# Reshaping a nanobody interface against an AbiEii/AbiGii toxin family protein

Target, a nucleotidyl transferase AbiEii/AbiGii toxin family protein from Actinomycetes (possibly one domain of it): MQAAEKLHAYSRTYEGGRVSSRAKDLVDLALIAHLFTLDADQLRRAIEDEFAARATHKKPQHLPPSPEQWREPFGQLAAAVGLDRDLDVGRGAAAAMFDPILKHQIQAGTWSPETQQWTNITTS

Starting nanobody: EVQLVESGGGLVQAGESLRLSCAASGSGHSIHLAGWYRQPPGKQREGVAAIGIEGSELYAESVKGRFAISKANAKNTVYLQMNSLRPEDTAVYYCKVLPRLGNYWGQGTQVTVSS

This is the structural model for those sequences.
């Protein structure tokens, strides 16, 4: 599942990693949040499987904060794909999708890209 | 001002293929972002595929491995190749090209997949 793979990549700390590459991962997560309907149980299982299969780092308990140095490269990349240029808006969209899953706040639900919310939820 | 024309829909049998086209006019510029959406009967519109940053391809899980998005900048056209079609792929398909994601939609093209 692309969402789980990109969360794993975004949350990984790379020594010597390129800033533009990492800002790209947040842009792709924000695109996923704006484009695709997701199932909460499917997403949770895919995240667990991804971090178990690629155990380079622990599964985060929330979407990690974005470094401030990403602000300008994120703004350029986001504009190129029609997203809001504000880094905080982009991270906020990805966090709204992932945090309820990572924090175990919902058991079931459907992510609505149109409303930017989990719908038809069953709480944990 | 950009105008989008979707085409290539139709009635096909399960397992067949269709190629959707979306031609952009009035822009005079290269297509940078391209996305395809669909609205199944009685359901909300959902994203199907997009060309993301640096040409990365994003797909809904339900179509991954069966659908392929591409673009031809010389023609200002974006394509959706749909292989191994299933009845659940039945929907009106819409494209979107820059400047932004949102509620701006074209007329769409109907795809109907019979079993």
């Amino acid at each position: 599942m692309q969402a789980a793979e990109k969360l794993h990549a975004y949350s990984r700390t790379y020594e010597g990693g390129r800033v533009s590459s990492r800002a790209k991962d947040l842009v792709d997560l924000a695109l996923i949040a704006h484009l695709f309907t997701l199932d909460a149980d499917q997403l949770r299982r895919a995240i667990e499987d991804e971090f178990a299969a690629r155990a380079t780092h622990k599964k985060p308990q929330h979407l990690p904060p974005s470094p401030e140095q990403w602000r300008e490269p994120f703004g350029q990349l986001a504009a190129a794909v029609g997203l809001d240029r504000d880094l905080d808006v982009g991270r906020g969209a990805a966090a709204a999708m992932f945090d309820p899953i990572l924090k175990h706040q919902i058991q079931a639900g459907t992510w609505s890209p149109e409303t930017q919310q989990w719908t038809n939820i069953t709480t944990s | 001002e950009v105008q989008l024309v979707e085409s290539g829909g139709g009635l096909v049998q399960a397992g067949e293929s269709l190629r959707l086209s979306c031609a952009a006019s009035g822009s005079g510029h290269s297509i940078h972002l391209a996305g395809w959406y669909r609205q199944p009967p009685g359901k909300q519109r959902e994203g199907v595929a997009a060309i993301g940053i640096e040409g990365s391809e994003l797909y809904a899980e339900s179509v991954k491995g069966r659908f392929a998005i591409s673009k031809a900048n010389a023609k200002n056209t974006v394509y959706l190749q749909m292989n191994s079609l299933r009845p659940e792929d039945t929907a009106v398909y819409y494209c979107k090209v820059l400047p932004r994601l949102g509620n701006y939609w074209g007329q769409g093209t109907q795809v109907t997949v019979s079993s």

The site centered on a hydrophobic, largely helical patch of the target. Binder Leu58 packed against target Leu31 and Phe36, while binder Leu33, Ile53 and Leu98 gathered around target Val81. The nanobody framework met target Leu35 and Phe36, and the CDR2 backbone hydrogen-bonded to target Gln2.

All structures and binding effects described here were computed, not measured. Numbering is sequential along each chain rather than following an antibody scheme. Each design was built on the best so far, the incumbent, and compared with it; changes always refer to the binder.

## 1. Leu33 to Val, Glu54 to Thr, Tyr59 to Glu

The predicted effect was neutral. Thr54 gained hydrogen bonds to target Lys6 and Asp28, and Val33 still touched target Val81. However, position 59 lost its backbone bond to target Gln2, and Leu58 left target Leu31. Gains and losses may have canceled, and the starting design stayed.

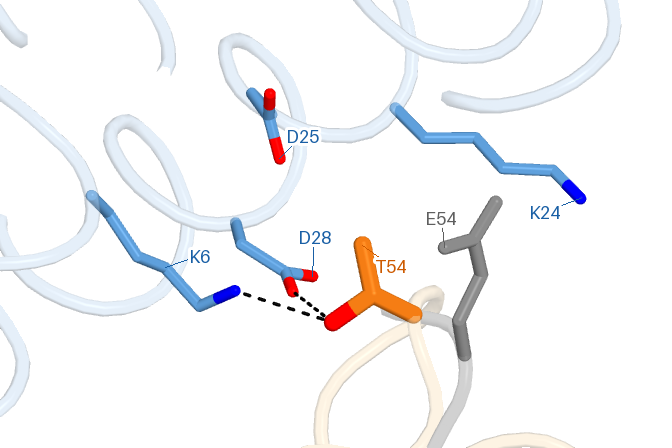
Glu54 to Thr near target Lys6, Lys24 and Asp28, with the old binder laid onto the new pose (old side chain gray, new orange, target blue). Here and below, any dashes link polar atoms that lie close in one sampled model; the discussion ignores those that don't recur across predictions.

## 2. Leu58 to Gly, Leu98 to Phe, Leu101 to Gln

This design was expected to be a far weaker binder. It could not be placed reliably, so its contacts were unknown. Glycine removed the side chain that had covered target Leu31 and Phe36, one plausible cause.

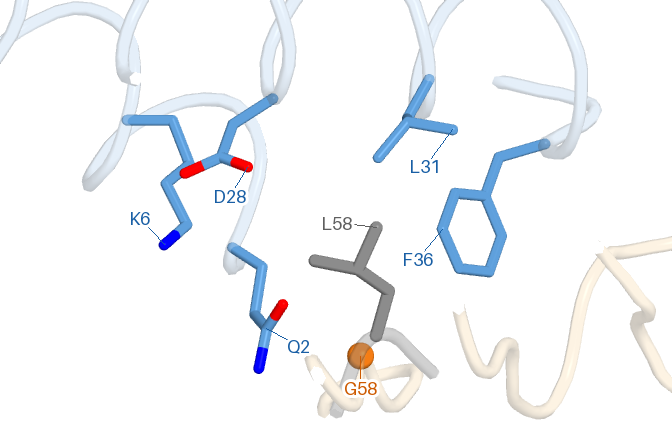
Leu58 to Gly beside target Leu31 and Phe36.

## 3. Leu33 to Phe, Glu57 to Ala

The pair was predicted to stabilize the complex and was carried forward. Phe33 kept leucine's contact with target Val81 and also reached target Leu31, suggesting that the larger ring spanned the patch better. Ala57 preserved the hydrogen bond to target Gln2, which needed only its backbone.

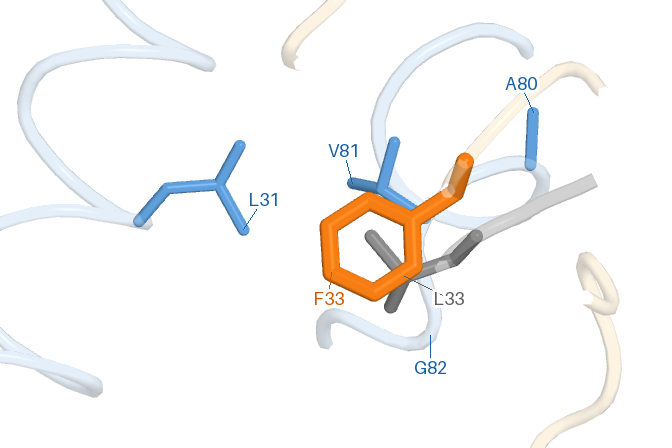
Leu33 to Phe with target Leu31 and Val81.

## 4. Gly52 to Ile, Leu98 to Val, Leu101 to Asp

The predicted effect was strongly positive, and all three changes entered the incumbent. Ile52 put a branched hydrocarbon against target Leu31, where glycine had offered nothing. Val98 settled on target Val81 and Gly82, whereas Leu98 had by then lacked a steady partner. Binder His32 also gained target Ala80. The added packing probably outweighed position 101's departure from target Gly82.

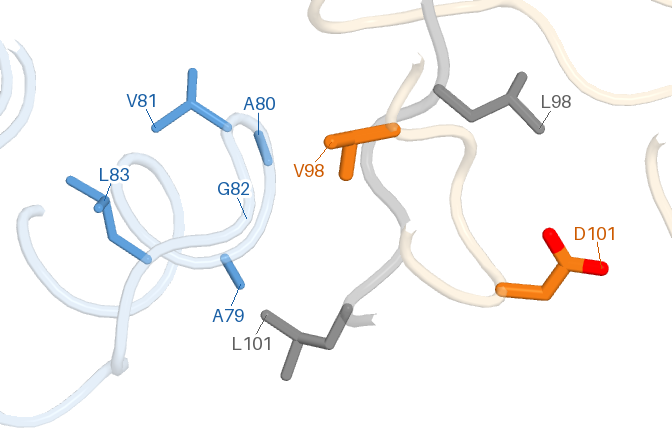
Leu98 to Val and Leu101 to Asp near target Ala80, Val81 and Gly82.

## 5. Phe33 to Met, Ile52 to Phe, Leu58 to Tyr

Together these were predicted to destabilize the complex severely, and no dependable pose emerged. The replaced residues had lain against target Leu31, Phe36 and Val81. Reshaping them all at once may have spoiled the fit.

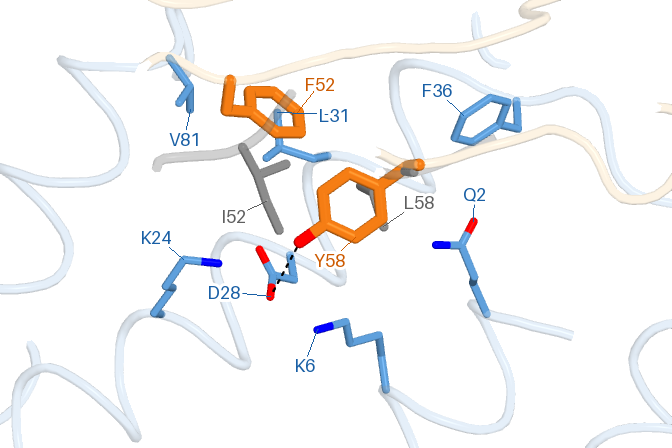
Leu58 to Tyr and Ile52 to Phe around target Asp28, Leu31 and Phe36.

## 6. Ser30 to Pro, Ala34 to Gly, Leu58 to Phe

Expected to be a stronger binder, this design became the incumbent. Leu58 had been resting on target Phe36 alone, while Phe58 extended across target Asp28, Leu31 and Ile32 as well. A broad nonpolar ring seemed to suit this surface. Positions 30 and 34 made no lasting contact, though they could have helped by shaping CDR1.

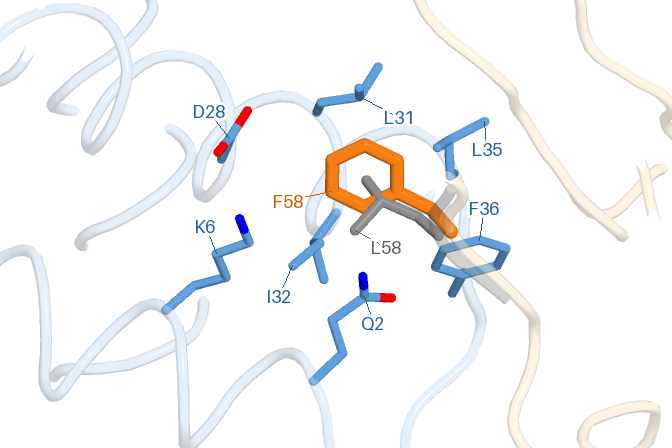
Leu58 to Phe among target Asp28, Leu31, Ile32 and Phe36.

## 7. Phe58 to Val, Tyr59 to Phe

Here the predicted effect was strongly negative. Val58 touched target Gln2 and Phe36 but gave up target Asp28, Leu31 and Ile32, probably for lack of reach. Phe59 made a backbone bond to target Gln2, while the incumbent's salt bridge from Glu54 to target Lys24 disappeared.

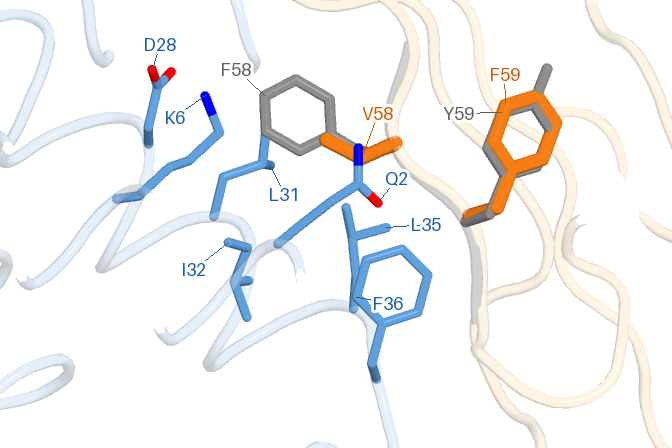
Phe58 to Val and Tyr59 to Phe near target Gln2, Leu31 and Phe36.

## 8. His32 to Phe, Phe33 to Leu, Tyr59 to Arg

A much weaker binder was expected. Leu33 held target Val81 but lost target Leu31, and binder Tyr37 and Val98 came away from target Leu35 and Ala80, respectively. Positions 32 and 59 kept their former partners, so reduced hydrophobic packing was a likely explanation.

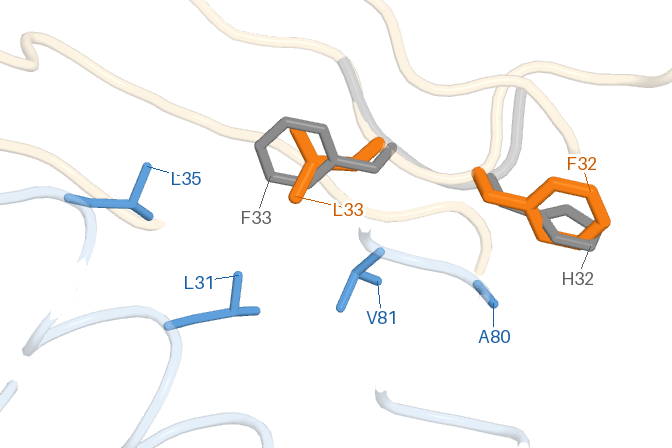
Phe33 to Leu and His32 to Phe beside target Leu31, Ala80 and Val81.

## 9. Phe58 to His, Asp101 to Met

These changes were predicted to destabilize the complex greatly. His58 stayed against target Asp28 and Phe36 but lost target Leu31 and Ile32, and Met101 found no steady partner. The smaller, more polar ring appeared to be a poor match for those aliphatic side chains.

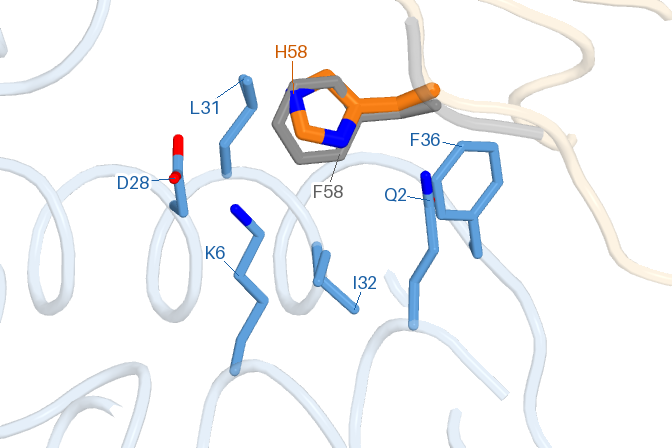
Phe58 to His with target Asp28, Leu31, Ile32 and Phe36.

## 10. Phe58 to Arg, Arg100 to Val

The predicted effect was large and negative. Arg58 formed a salt bridge with target Asp28, but brought positive charge close to target Lys6 and Lys24 and abandoned target Leu31 and Ile32. Repulsion and lost packing probably cost more than the ion pair returned. Val100 shed only glancing contacts.

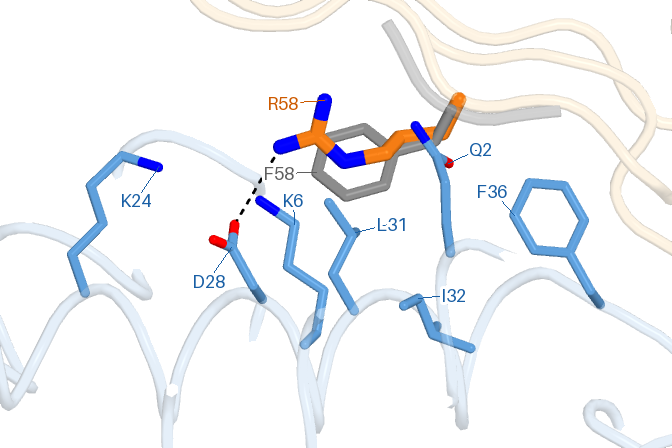
Phe58 to Arg near target Lys6, Lys24 and Asp28.

## 11. Phe58 to Leu, Val98 to Tyr

This combination was expected to be a far weaker binder. Leu58 still reached target Leu31, Ile32 and Phe36, and Tyr98 exchanged target Ala80 for Gly82. Binder Ala50 lost target Leu35 and the Glu54 salt bridge broke, but new packing appeared elsewhere. The contacts did not readily explain so large a decline.

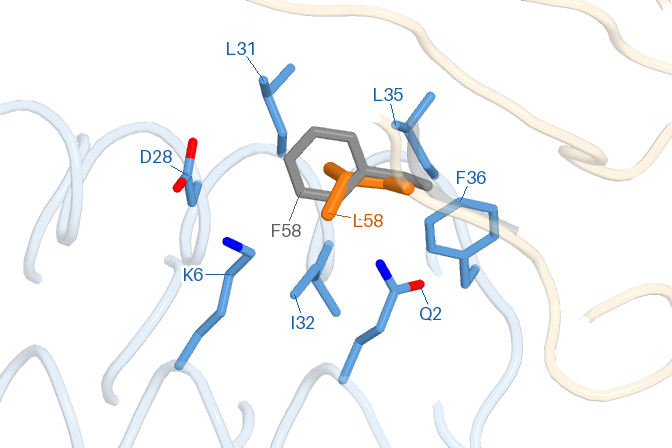
Phe58 to Leu beside target Leu31, Ile32 and Phe36.

## 12. Phe33 to Gly, Phe58 to Tyr

Strong destabilization of the complex was predicted. Gly33 had no side chain to cover target Leu31 and Val81. Tyr58 gained a hydrogen bond to target Asp28 but also left target Leu31. Uncovering the patch probably mattered, although tyrosine's share could not be separated from glycine's.

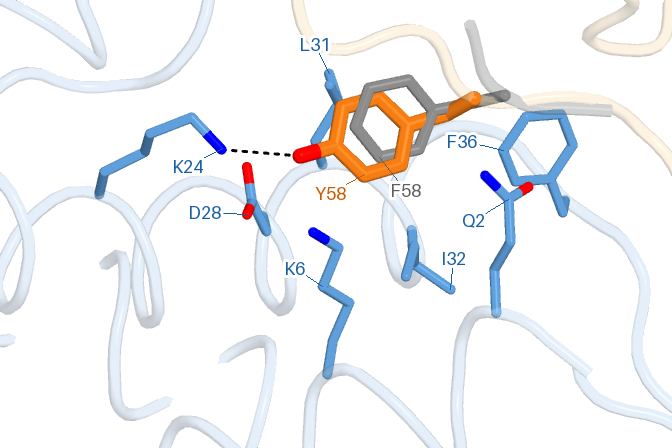
Phe58 to Tyr among target Lys6, Asp28, Leu31 and Phe36.

## 13. Ala50 to Pro, Lys96 to Arg, Asn103 to Met

The trio had a sharply negative predicted effect, with no trustworthy pose to interpret. Ala50 had touched target Leu35, and Asn103 target Gly82. Proline restricts the backbone and removes an amide hydrogen, so it may have distorted the strand leading into CDR2.

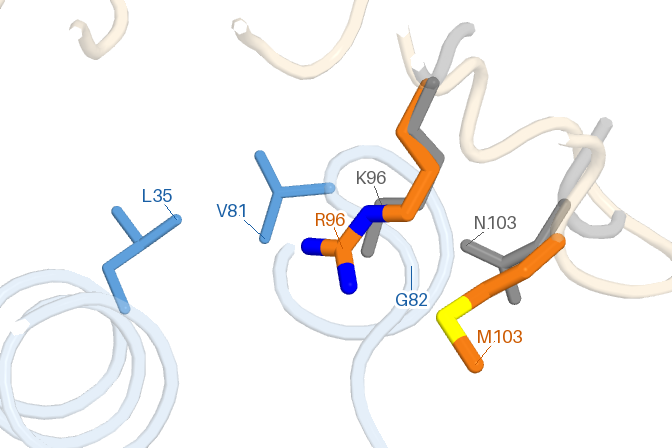
Lys96 to Arg and Asn103 to Met near target Val81 and Gly82, with the variant laid onto the earlier design's pose.

## 14. Glu54 to Gly, Ser56 to Glu

The predicted effect was positive, and both changes were kept. Gly54 surrendered the salt bridge to target Lys24, but Glu56, replacing a serine with no steady contact, paired with both target Lys6 and Lys24. The relocated carboxylate seemed better placed, despite the like charge of nearby target Asp28. Binder Glu46 also gained a hydrogen bond to target Thr37.

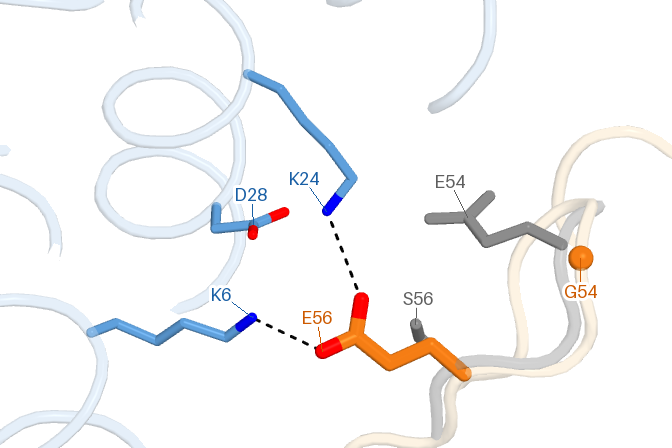
Ser56 to Glu and Glu54 to Gly with target Lys6, Lys24 and Asp28.

## 15. Val98 to Ile, Arg100 to Lys, Asn103 to Ala

Predicted binding was essentially unchanged, so the incumbent stood. Position 98 shifted from target Ala80 to Val81, Ala103 lost the hydrogen bond to the backbone of target Gly82, and Lys100 made no steady contact. This edge appeared tolerant. Binder Phe33 also slipped off target Leu31, suggesting that this contact alone did not account for the ring's value.

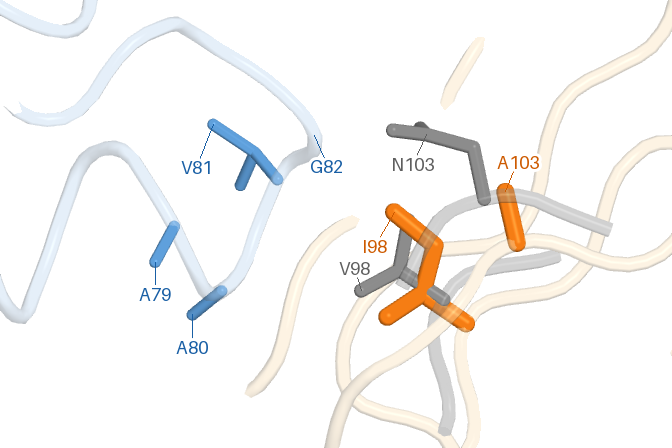
Val98 to Ile and Asn103 to Ala beside target Ala80, Val81 and Gly82.

## 16. Phe33 to Val, Ala57 to Thr, Val98 to Ile

The result was expected to be a much weaker binder. Val33 retained only target Val81, while binder His32 and Tyr37 lost target Ala80 and Leu35, respectively. Thr57 kept its backbone bond, and Ile98 had been tolerated in design 15, making the missing ring the likeliest cause.

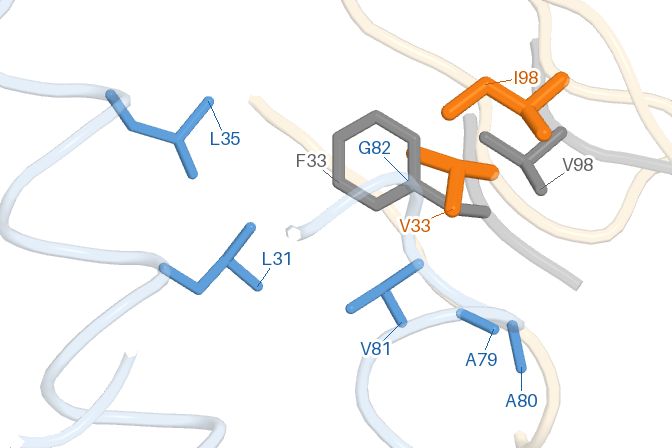
Phe33 to Val and Val98 to Ile near target Leu31, Ala80 and Val81.

## 17. Phe33 to Ala, Phe58 to Leu, Tyr59 to Met

This set was predicted to destabilize the complex substantially. Ala33 fell short of target Leu31, and Leu58 lost the incumbent's packing against target Gln2, Lys6 and Ile32. Met59 maintained the backbone bond to target Gln2. Replacing both phenylalanines with smaller residues probably left the interface underfilled.

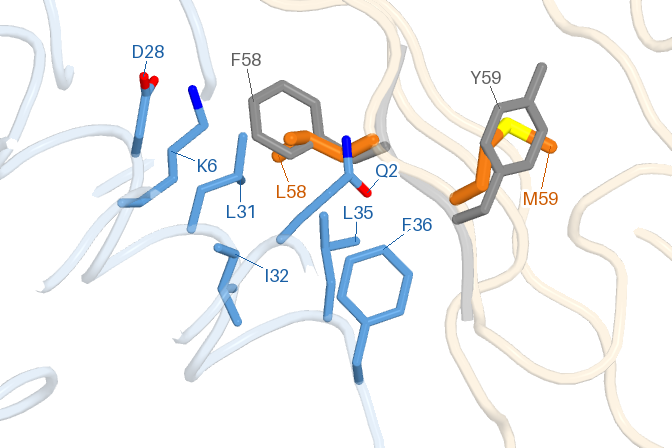
Phe58 to Leu and Tyr59 to Met with target Gln2, Leu31, Ile32 and Phe36.

## 18. Phe33 to His, Ile52 to Tyr

A negative effect was predicted. His33 preserved the contacts with target Leu31 and Val81. Tyr52 kept target Val81, by then isoleucine's partner, and added target Lys24, Leu31 and a hydrogen bond to target Asp28. These richer contacts did not explain the outcome, though burying polar groups may have carried a cost.

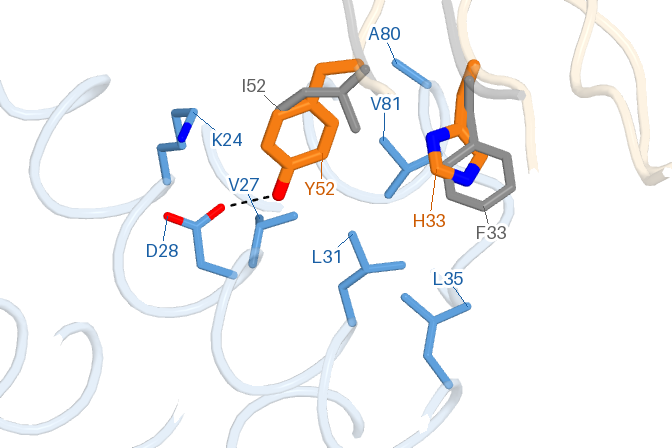
Ile52 to Tyr and Phe33 to His among target Lys24, Asp28, Leu31 and Val81.

## 19. Phe33 to Leu, Glu56 to Thr, Arg100 to Leu

These changes were expected to give a far weaker binder. Leu33 lost target Leu31, and uncharged Thr56 merely grazed target Lys6 and Lys24. Leu100 had no steady partner, and framework hydrogen bonds to target Thr37 and Ser112 vanished. Lost packing and lost charge pairing probably both contributed.

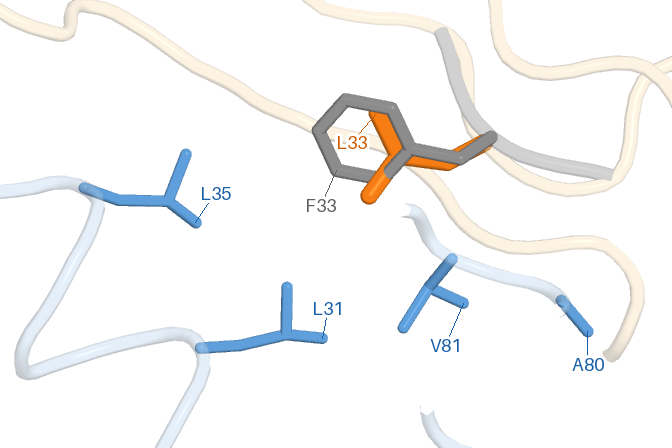
Phe33 to Leu beside target Leu31 and Val81.

## What the predictions favor

The best overall was design 14: EVQLVESGGGLVQAGESLRLSCAASGSGHPIHFGGWYRQPPGKQREGVAAIIIGGEAFYAESVKGRFAISKANAKNTVYLQMNSLRPEDTAVYYCKVVPRDGNYWGQGTQVTVSS

It combined the changes from designs 3, 4, 6 and 14. Its interface was modelled with confidence, and it was expected to be a far stronger binder than the starting nanobody.

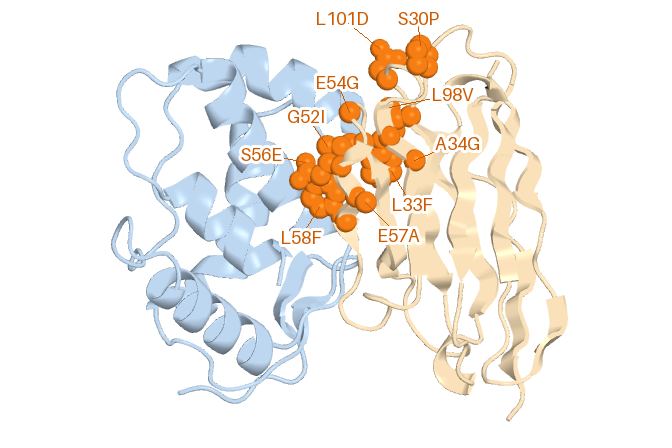
The final complex, with the target pale blue, the binder pale orange and side chains that differ from the start as orange spheres.

Because changes always came in groups, preferences at single positions remain inferences. The predictions most consistently favored broad, nonpolar rings at the center: binder Phe58 over target Leu31, Ile32 and Phe36, and binder Phe33 between target Leu31 and Val81. Branched aliphatic residues, Ile52 and Val98, supported them near target Ala80 and Val81.

Beside that patch, the predictions favored an acidic side chain at binder position 56, within reach of target Lys6 and Lys24. The best design also kept framework packing from Tyr37 and Ala60 against target Leu35 and Phe36, along with backbone hydrogen bonds from Gly47 to target Leu35 and from positions 57 and 59 to target Gln2.

The models argued against smaller or more polar replacements for either phenylalanine, and against positive charge near the target's lysines. A new hydrogen bond or salt bridge to target Asp28 never came with a predicted improvement, so it appeared a poor trade for nonpolar coverage of the patch.